Minibinder design against a Mesonia GNAT acetyltransferase

The target is an acetyltransferase (GNAT) domain-containing protein from Mesonia.

Target sequence: MILEIKKVSTKDILSIRQQVLRNGKPIKECLFDGDNLETTQHFGLYKDQKITAIATIMKDSCNTFSNSNQYRLRGMAVLPEFQHLGLGKKLLSHCEKEIVKKTPTLLWFNARTKAVPFYKKLHFKVYGEEFNIPNVGPHYLMYKIYE

Starting binder sequence: MESFAERALRQYEEYRDAYLRYRHRFSERDQRRFERLIERFERYRNRLDRLSDAERREVLEILYAMGLVLARNANG

Predicted complex (target, then binder):
């Protein structure tokens, strides 16, 4: 078994976004605002040369936080058959290594409520109350500050 | 049976109310995008029962885009 994390293009992450995050909707709907910004980095985790997990970080600000340098985590997804093998943690840790190169930085995202325990184990904090995103479900705003 | 106008307005209000309630949880970029979609929908709000075929397609595109902004705030 060979695990490799690579910086990848927008094109490389779309099929997993489609399957895992967009329930098979057209590829056009799998593009996120900011995917092609110069500050945007997409990462893929490959298992035996097959992409199995993806994540994106980009410079993006949330008005909730007053920090001057904010990055956003987006599109964190692991193919169903590869879930619960620690691949998400490994990929997010790689994203954090990139974030620490940009300190001081705040990294934020809206996490599905079911995923909050996963992010708490990685020392992310919850901000505020649970909220519902229509057709997606309950979420929390989460963040971590890198000094 | 619910008309096009009734369905479009119901979905618009659901998306708009969710956005307004949780606006502060969205990025500045997402806020600007969503609020421009609100402005575009509001141009049709009072005549949803009298749309041309082209205008009906634009209303559906606006509603799709609003749903996408909300859904893209999810993290897997």
């Amino acid at each position: 078994m060979i695990l490799e994390i690579k910086k990848v293009s927008t094109k490389d992450i779309l099929s997993i976004r489609q399957q895992v995050l967009r329930n098979g909707k057209p590829i056009k709907e799998c593009l996120f605002d900011g995917d092609n910004l110069e500050t945007t980095q997409h990462f893929g985790l490959y298992k035996d040369q097959k992409i199995t997990a993806i994540a994106t970080i980009m410079k993006d600000s949330c008005n909730t936080f007053s920090n001057s340098n904010q990055y956003r985590l987006r599109g964190m997804a692991v193919l169903p058959e590869f879930q619960h093998l620690g691949l998400g943690k490994k990929l997010l840790s790689h994203c954090e290594k990139e974030i620490v190169k940009k300190t001081p930085t705040l990294l934020w995202f809206n996490a599905r409520t079911k995923a909050v325990p996963f992010y708490k184990k990685l020392h992310f904090k919850v901000y505020g109350e649970e909220f519902n995103i229509p057709n997606v479900g309950p979420h929390y705003l989460m963040y971590k500050i890198y000094e | 049976m619910e008309s096009f106008a009734e369905r479009a307005l119901r979905q618009y209000e659901e998306y708009r109310d969710a956005y307004l309630r949780y606006r502060h949880r969205f990025s500045e970029r997402d806020q600007r995008r969503f609020e421009r979609l609100i402005e575009r929908f509001e141009r049709y709000r009072n005549r949803l029962d009298r749309l041309s075929d082209a205008e009906r397609r634009e209303v559906l595109e606006i509603l799709y885009a609003m749903g996408l902004v909300l859904a893209r705030n999810a993290n897997g």

All structures here are predicted, and every outcome comes from scoring those models rather than from measurement.

Mutant 1. Leu70Ile with Ala74Leu scores far below the starting design, which remains the baseline. Originally, binder Leu70 rests against target Pro134, and binder Ala74 against target His139. The mutant cannot be placed reliably on the target, so its contacts are unknown and neither replacement can be singled out.

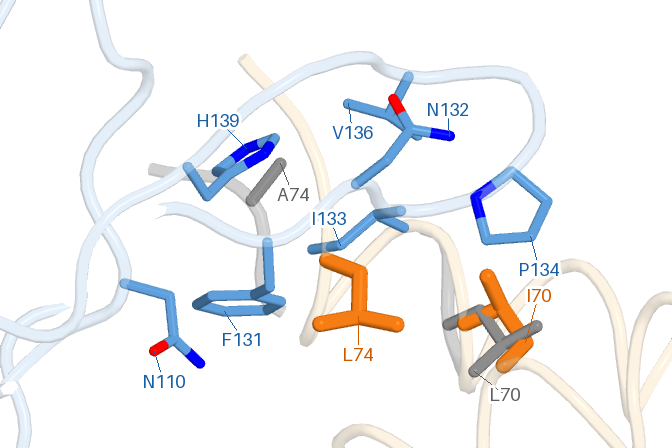
Leu70Ile and Ala74Leu overlaid on the starting pose near target Pro134 and His139, with old side chains gray, new ones orange and target residues blue. Here and below, any dashes link polar atoms that lie close in one sampled model; the description keeps to bonds found in a majority of the models.

Mutant 2. Asp30Lys and Leu70Phe decrease predicted affinity. In the baseline, binder Asp30 forms a salt bridge with target Arg72 but lies near the like charge of target Asp33. Lysine would reverse both relationships, and phenylalanine would add bulk beside target Pro134, but the modelled pose is too uncertain to show either effect.

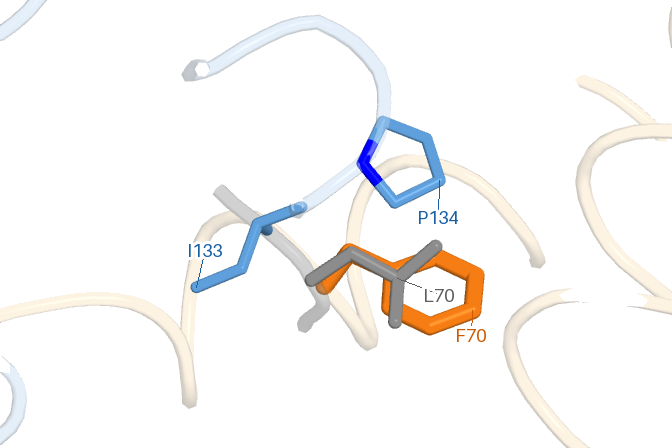
Leu70Phe beside target Ile133 and Pro134.

Mutant 3. With Tyr22Trp and Ala74Ser, predicted affinity increases greatly, and this becomes the baseline. The larger ring in the binder's first helix keeps its contact with target Phe131 and also reaches target Glu129. In the binder's tail, serine adds a hydrogen bond to target His139, while neighboring Asn75 gains backbone hydrogen bonds to target Gly75 and Met76. Broader packing and a better anchored tail may both contribute.

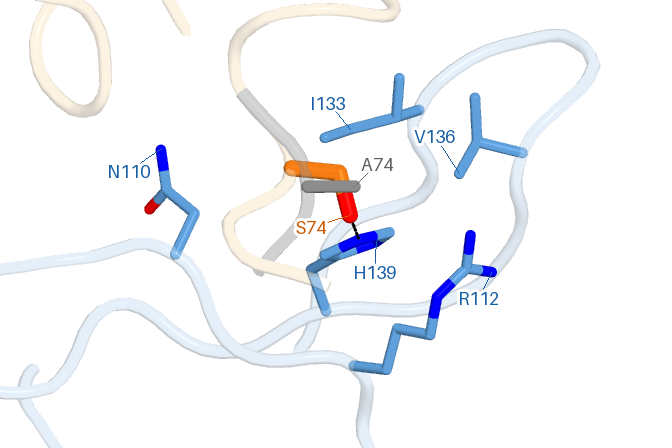
Ala74Ser among target Asn110, Arg112 and His139.

Mutant 4. Tyr15Phe plus Trp22Lys scores far below the baseline. Binder Tyr15 touches target Pro134 and hydrogen bonds to target Asn135, whereas phenylalanine, lacking the hydroxyl, makes no consistent contact. Lysine still meets target Phe131 but no longer reaches Glu129. The missing hydroxyl, the missing ring at binder position 22, or both could be responsible.

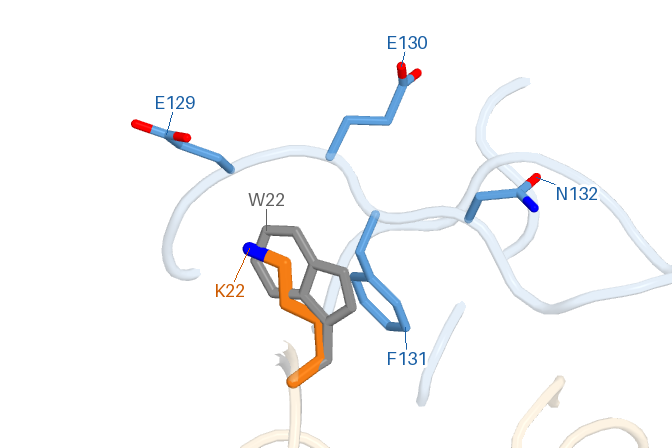
Trp22Lys beside target Glu129 and Phe131.

Mutant 5. Leu70Phe, Arg72Ile and Gly76Leu leave predicted affinity about the same and are not kept. Phenylalanine adds contact with target Ile133, and leucine lies against target Leu21 and Arg112. Isoleucine still touches target Phe32 but loses arginine's hydrogen bonds to the backbone of target Lys28 and Leu31. The added packing may offset the lost polar contacts.

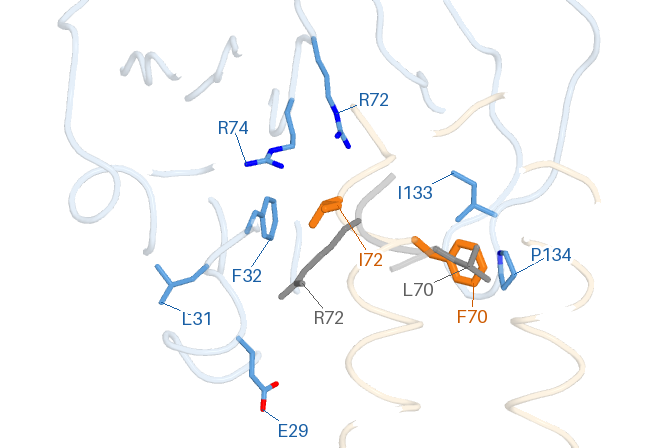
Arg72Ile and Leu70Phe with target Leu31, Phe32, Ile133 and Pro134.

Mutant 6. Arg25Tyr with Asn73Gln scores above the baseline, and both are carried forward. Like the arginine, tyrosine lies against target Phe131 and Leu141 and hydrogen bonds to the backbone of target Glu129. Binder position 73 now bonds to target Arg72 through its backbone instead of its side chain. A rigid ring may suit the hydrophobic patch better, but such similar contacts do not clearly explain the gain.

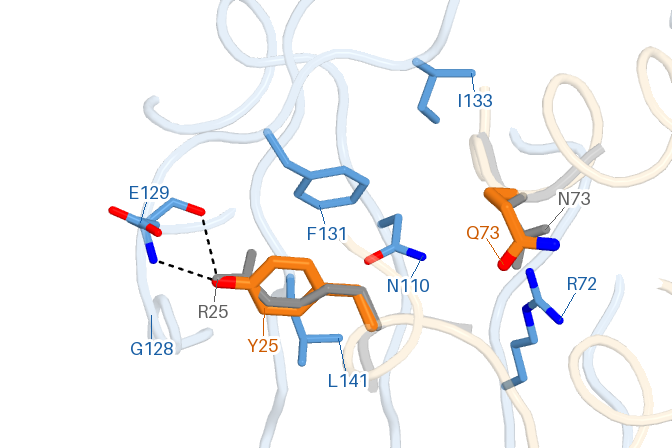
Arg25Tyr and Asn73Gln with target Arg72, Asn110, Glu129, Phe131 and Leu141.

Mutant 7. Trp22Tyr, Tyr64Phe and Arg72Gly score about level with the baseline, which stands. Binder position 22 loses contact with target Glu129, and position 64 loses target Lys28 and a hydrogen bond to target Glu29. Glycine gives up all of the arginine's side-chain contacts, but its backbone bonds to target Arg72 and Arg74. This suggests that the side chain at binder position 72 is dispensable.

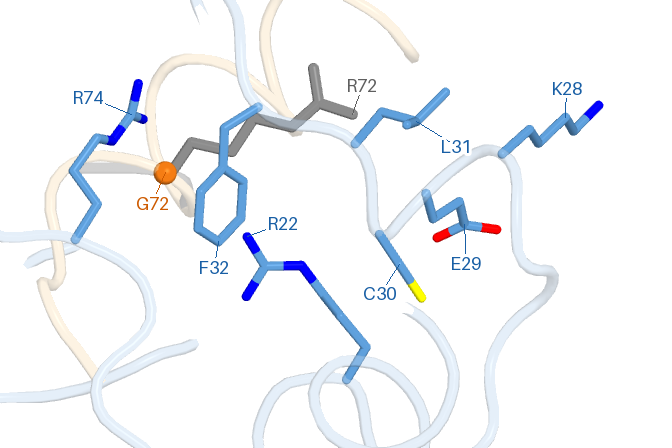
Arg72Gly near target Lys28, Glu29, Leu31, Phe32 and Arg74.

Mutant 8. After Glu28Gly and Tyr64Phe, predicted affinity is essentially unchanged, and the mutant is set aside. Glycine loses contact with target Asn63 but preserves the backbone hydrogen bond to target Ser61, which needs no side chain. Binder Phe64 again touches target Glu29 without a hydrogen bond, so the tyrosine hydroxyl there appears to add little.

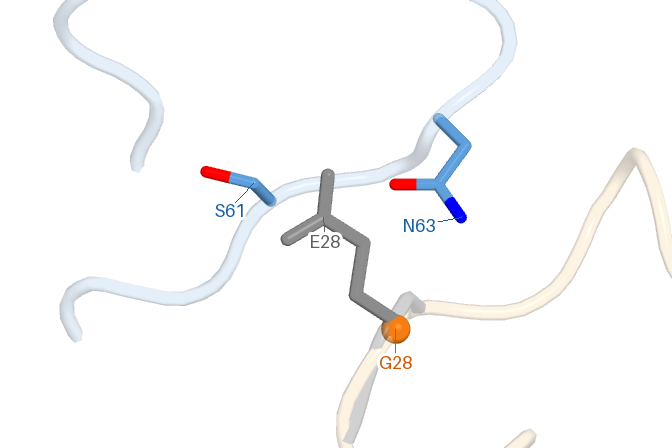
Glu28Gly beside target Ser61 and Asn63.

Mutant 9. Glu14Lys, Ser74Glu and Asn75Glu together decrease predicted affinity. Binder position 14 only grazes the target, before and after. The glutamates retain the tail's hydrogen bonds, including those to target His139 and Tyr119, so lost bonds do not explain the result. One possibility is the cost of drawing two adjacent negative charges out of water into the interface.

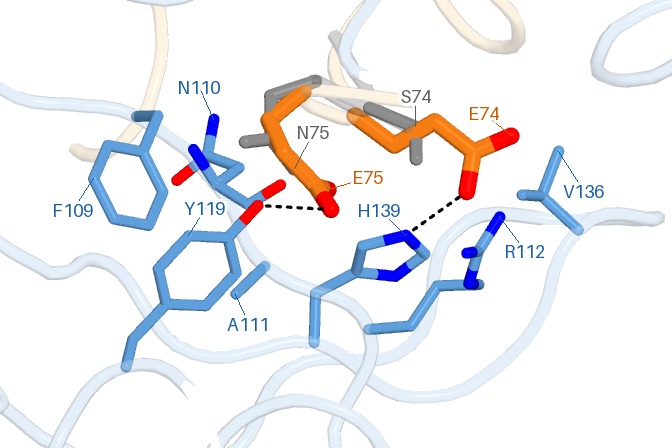
Ser74Glu and Asn75Glu among target Phe109, Asn110, Tyr119 and His139.

Mutant 10. The combination of Ala18Thr, Trp22Met and Tyr64Lys scores below the baseline. Threonine stays against target Pro134, while methionine keeps target Phe131 but loses Glu129. Lysine trades a hydrogen bond for a salt bridge with target Glu29 and loses contact with target Lys28. As in mutant 4, a decrease accompanies a nonaromatic residue at binder position 22, though neither mutant isolates it.

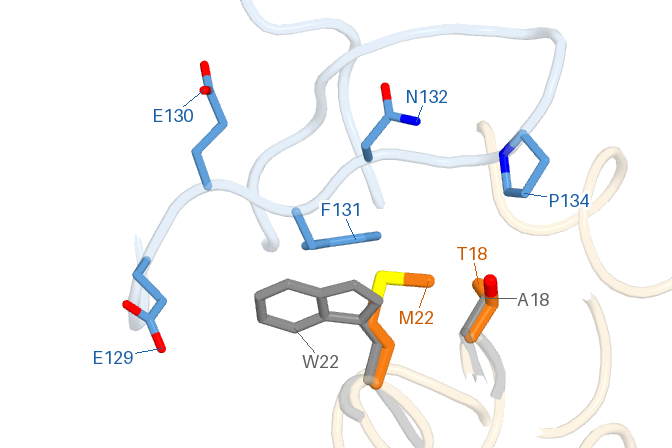
Trp22Met and Ala18Thr with target Glu129, Phe131 and Pro134.

Mutant 11. With Ala18Leu and Tyr25Phe, predicted affinity decreases. Leucine touches target Pro134 as alanine does. Phenylalanine preserves the packing against target Phe131 and Leu141 but cannot hydrogen bond to the backbone of target Glu129. That lost bond is a plausible cause, although leucine's bulk could also matter.

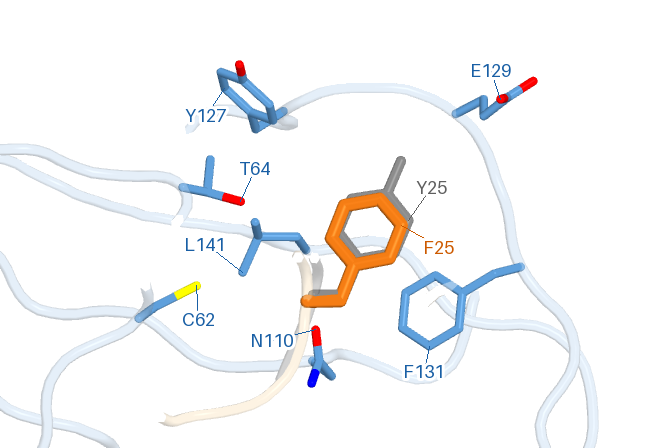
Tyr25Phe among target Tyr127, Glu129, Phe131 and Leu141.

Mutant 12. Asp30Gln, Ser74Gln and Asn75Met score far below the baseline. Binder Gln30 makes a hydrogen bond to target Arg72 in place of the salt bridge. Binder Gln74 bonds to target Arg112 instead of His139, and binder Gly76 loses its own bond to that arginine. Methionine packs more widely but gives up hydrogen bonds to target Tyr119 and Met76. Extra packing seems a poor substitute for the tail's original polar network.

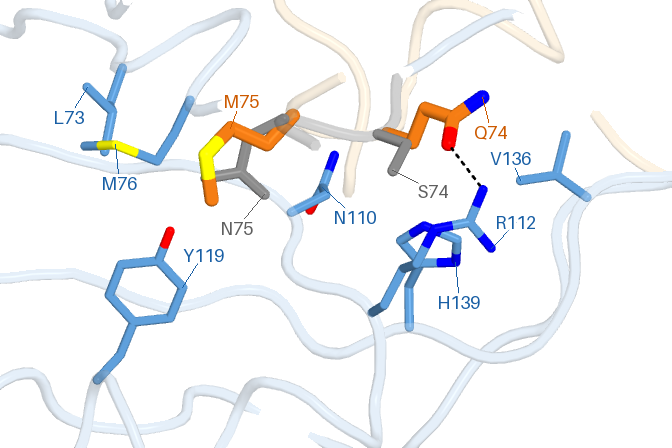
Ser74Gln and Asn75Met with target Met76, Arg112, Tyr119 and His139.

Mutant 13. Ala18Leu and His24Met make no appreciable difference to predicted affinity and are not kept. Leucine maintains contact with target Pro134, and binder position 24 bonds to target Thr64 through its backbone with either side chain. Because Ala18Leu is tolerated here, Tyr25Phe becomes the likelier cause of the decrease in mutant 11.

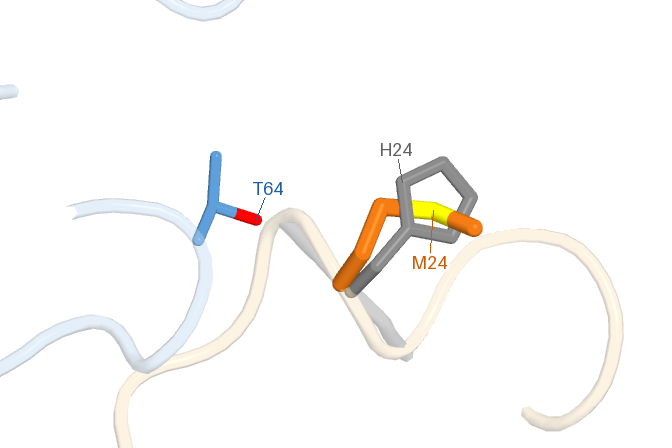
His24Met beside target Thr64.

Mutant 14. Glu28Gly, Asp30Asn and Leu68Phe increase predicted affinity, giving a new baseline. Asparagine gives up the salt bridge to target Arg72 but turns a like-charge approach to target Asp33 into a hydrogen bond. Glycine keeps the backbone bond to target Ser61, and phenylalanine, like leucine, touches target Glu29. Elsewhere, binder Glu14 and Tyr15 settle against target Pro134, with the tyrosine bonding to target Asn135, while contacts with target Lys28 are lost. Relief of charge repulsion may explain the gain, but no mutant isolates it.

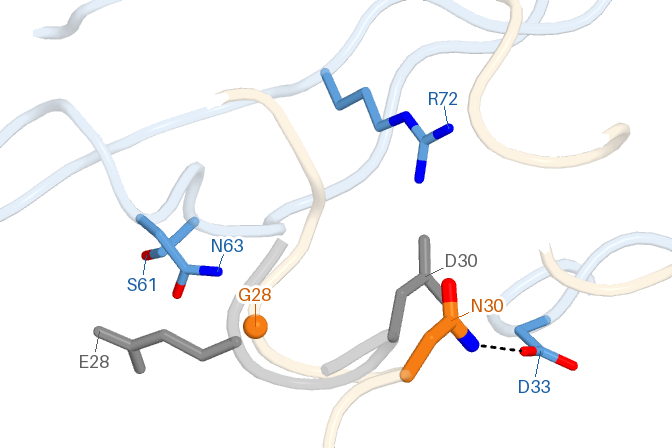
Glu28Gly and Asp30Asn with target Asp33, Ser61, Asn63 and Arg72.

Mutant 15. Tyr25Phe with Phe26Pro scores far below the baseline. The mutant has no dependable placement, so only the old contacts offer clues. Binder Tyr25 bonds to the backbone of target Glu129, and binder Phe26 touches target Phe131 and pairs its backbone with target Asn63. Proline lacks a backbone NH and restricts the loop's shape, which may compound the loss of the tyrosine hydroxyl.

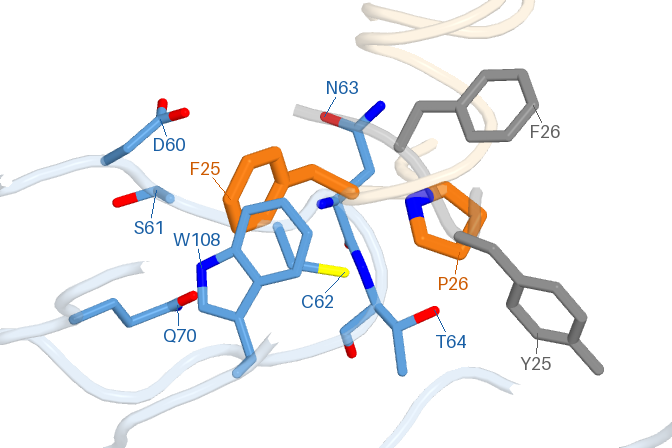
Tyr25Phe and Phe26Pro overlaid on the baseline pose near target Asn63, Thr64 and Trp108.

Mutant 16. Trp22Phe and Gly76Ile score on a par with the baseline, which is retained. Phenylalanine holds target Phe131 without reaching Glu129, consistent with an aromatic ring mattering more than its size. Isoleucine adds packing against target Leu21 and Arg112, and its backbone bonds to target Arg22 instead of Arg112, with no evident net benefit.

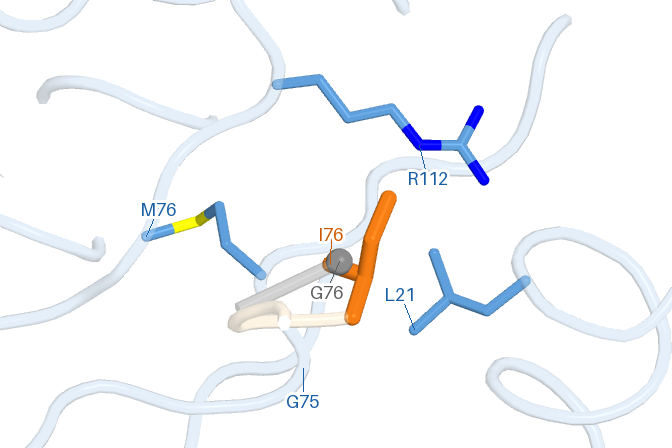
Gly76Ile among target Leu21, Gly75, Met76 and Arg112.

The best design overall is mutant 14, which scores far above the start and has a confidently predicted interface. It carries Tyr22Trp, Arg25Tyr, Glu28Gly, Asp30Asn, Leu68Phe, Asn73Gln and Ala74Ser.

Final binder sequence: MESFAERALRQYEEYRDAYLRWRHYFSGRNQRRFERLIERFERYRNRLDRLSDAERREVLEILYAMGFVLARQSNG

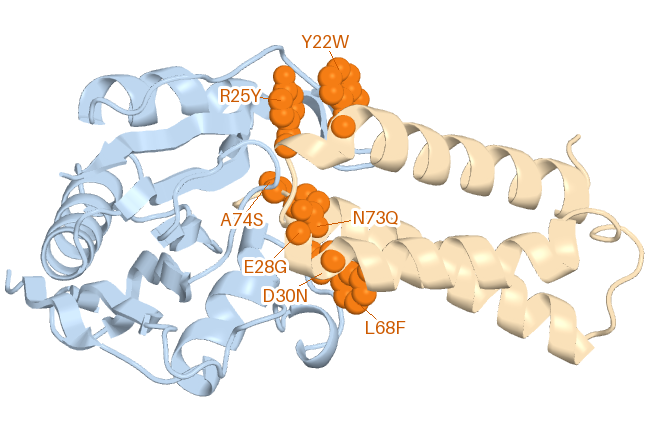
The final complex, with the target pale blue, the binder pale orange and side chains that differ from the start as orange spheres.

Since the replacements come in groups, preferences at single positions are inferences. The predictions favor aromatic residues around target Phe131: a ring at binder position 22, phenylalanine at 26, and a tyrosine at 25 whose hydroxyl reaches the backbone of target Glu129. Binder Tyr15, Ala18 and Leu70 cover target Pro134. In the binder's tail, the models favor small, neutral polar residues, with Ser74 bonding to target His139 and Asn75 to target Tyr119 and the nearby backbone. A neutral asparagine suits binder position 30 beside target Asp33, while binder Arg29 supplies a salt bridge to target Asp60.

Binder positions 24, 28, 72 and 76 hydrogen bond through their backbones and tolerate the side chains tried. The predictions argue against nonaromatic residues at binder position 22, removing the hydroxyl at 25 and possibly 15, proline at 26, and bulkier or acidic residues at 74 and 75.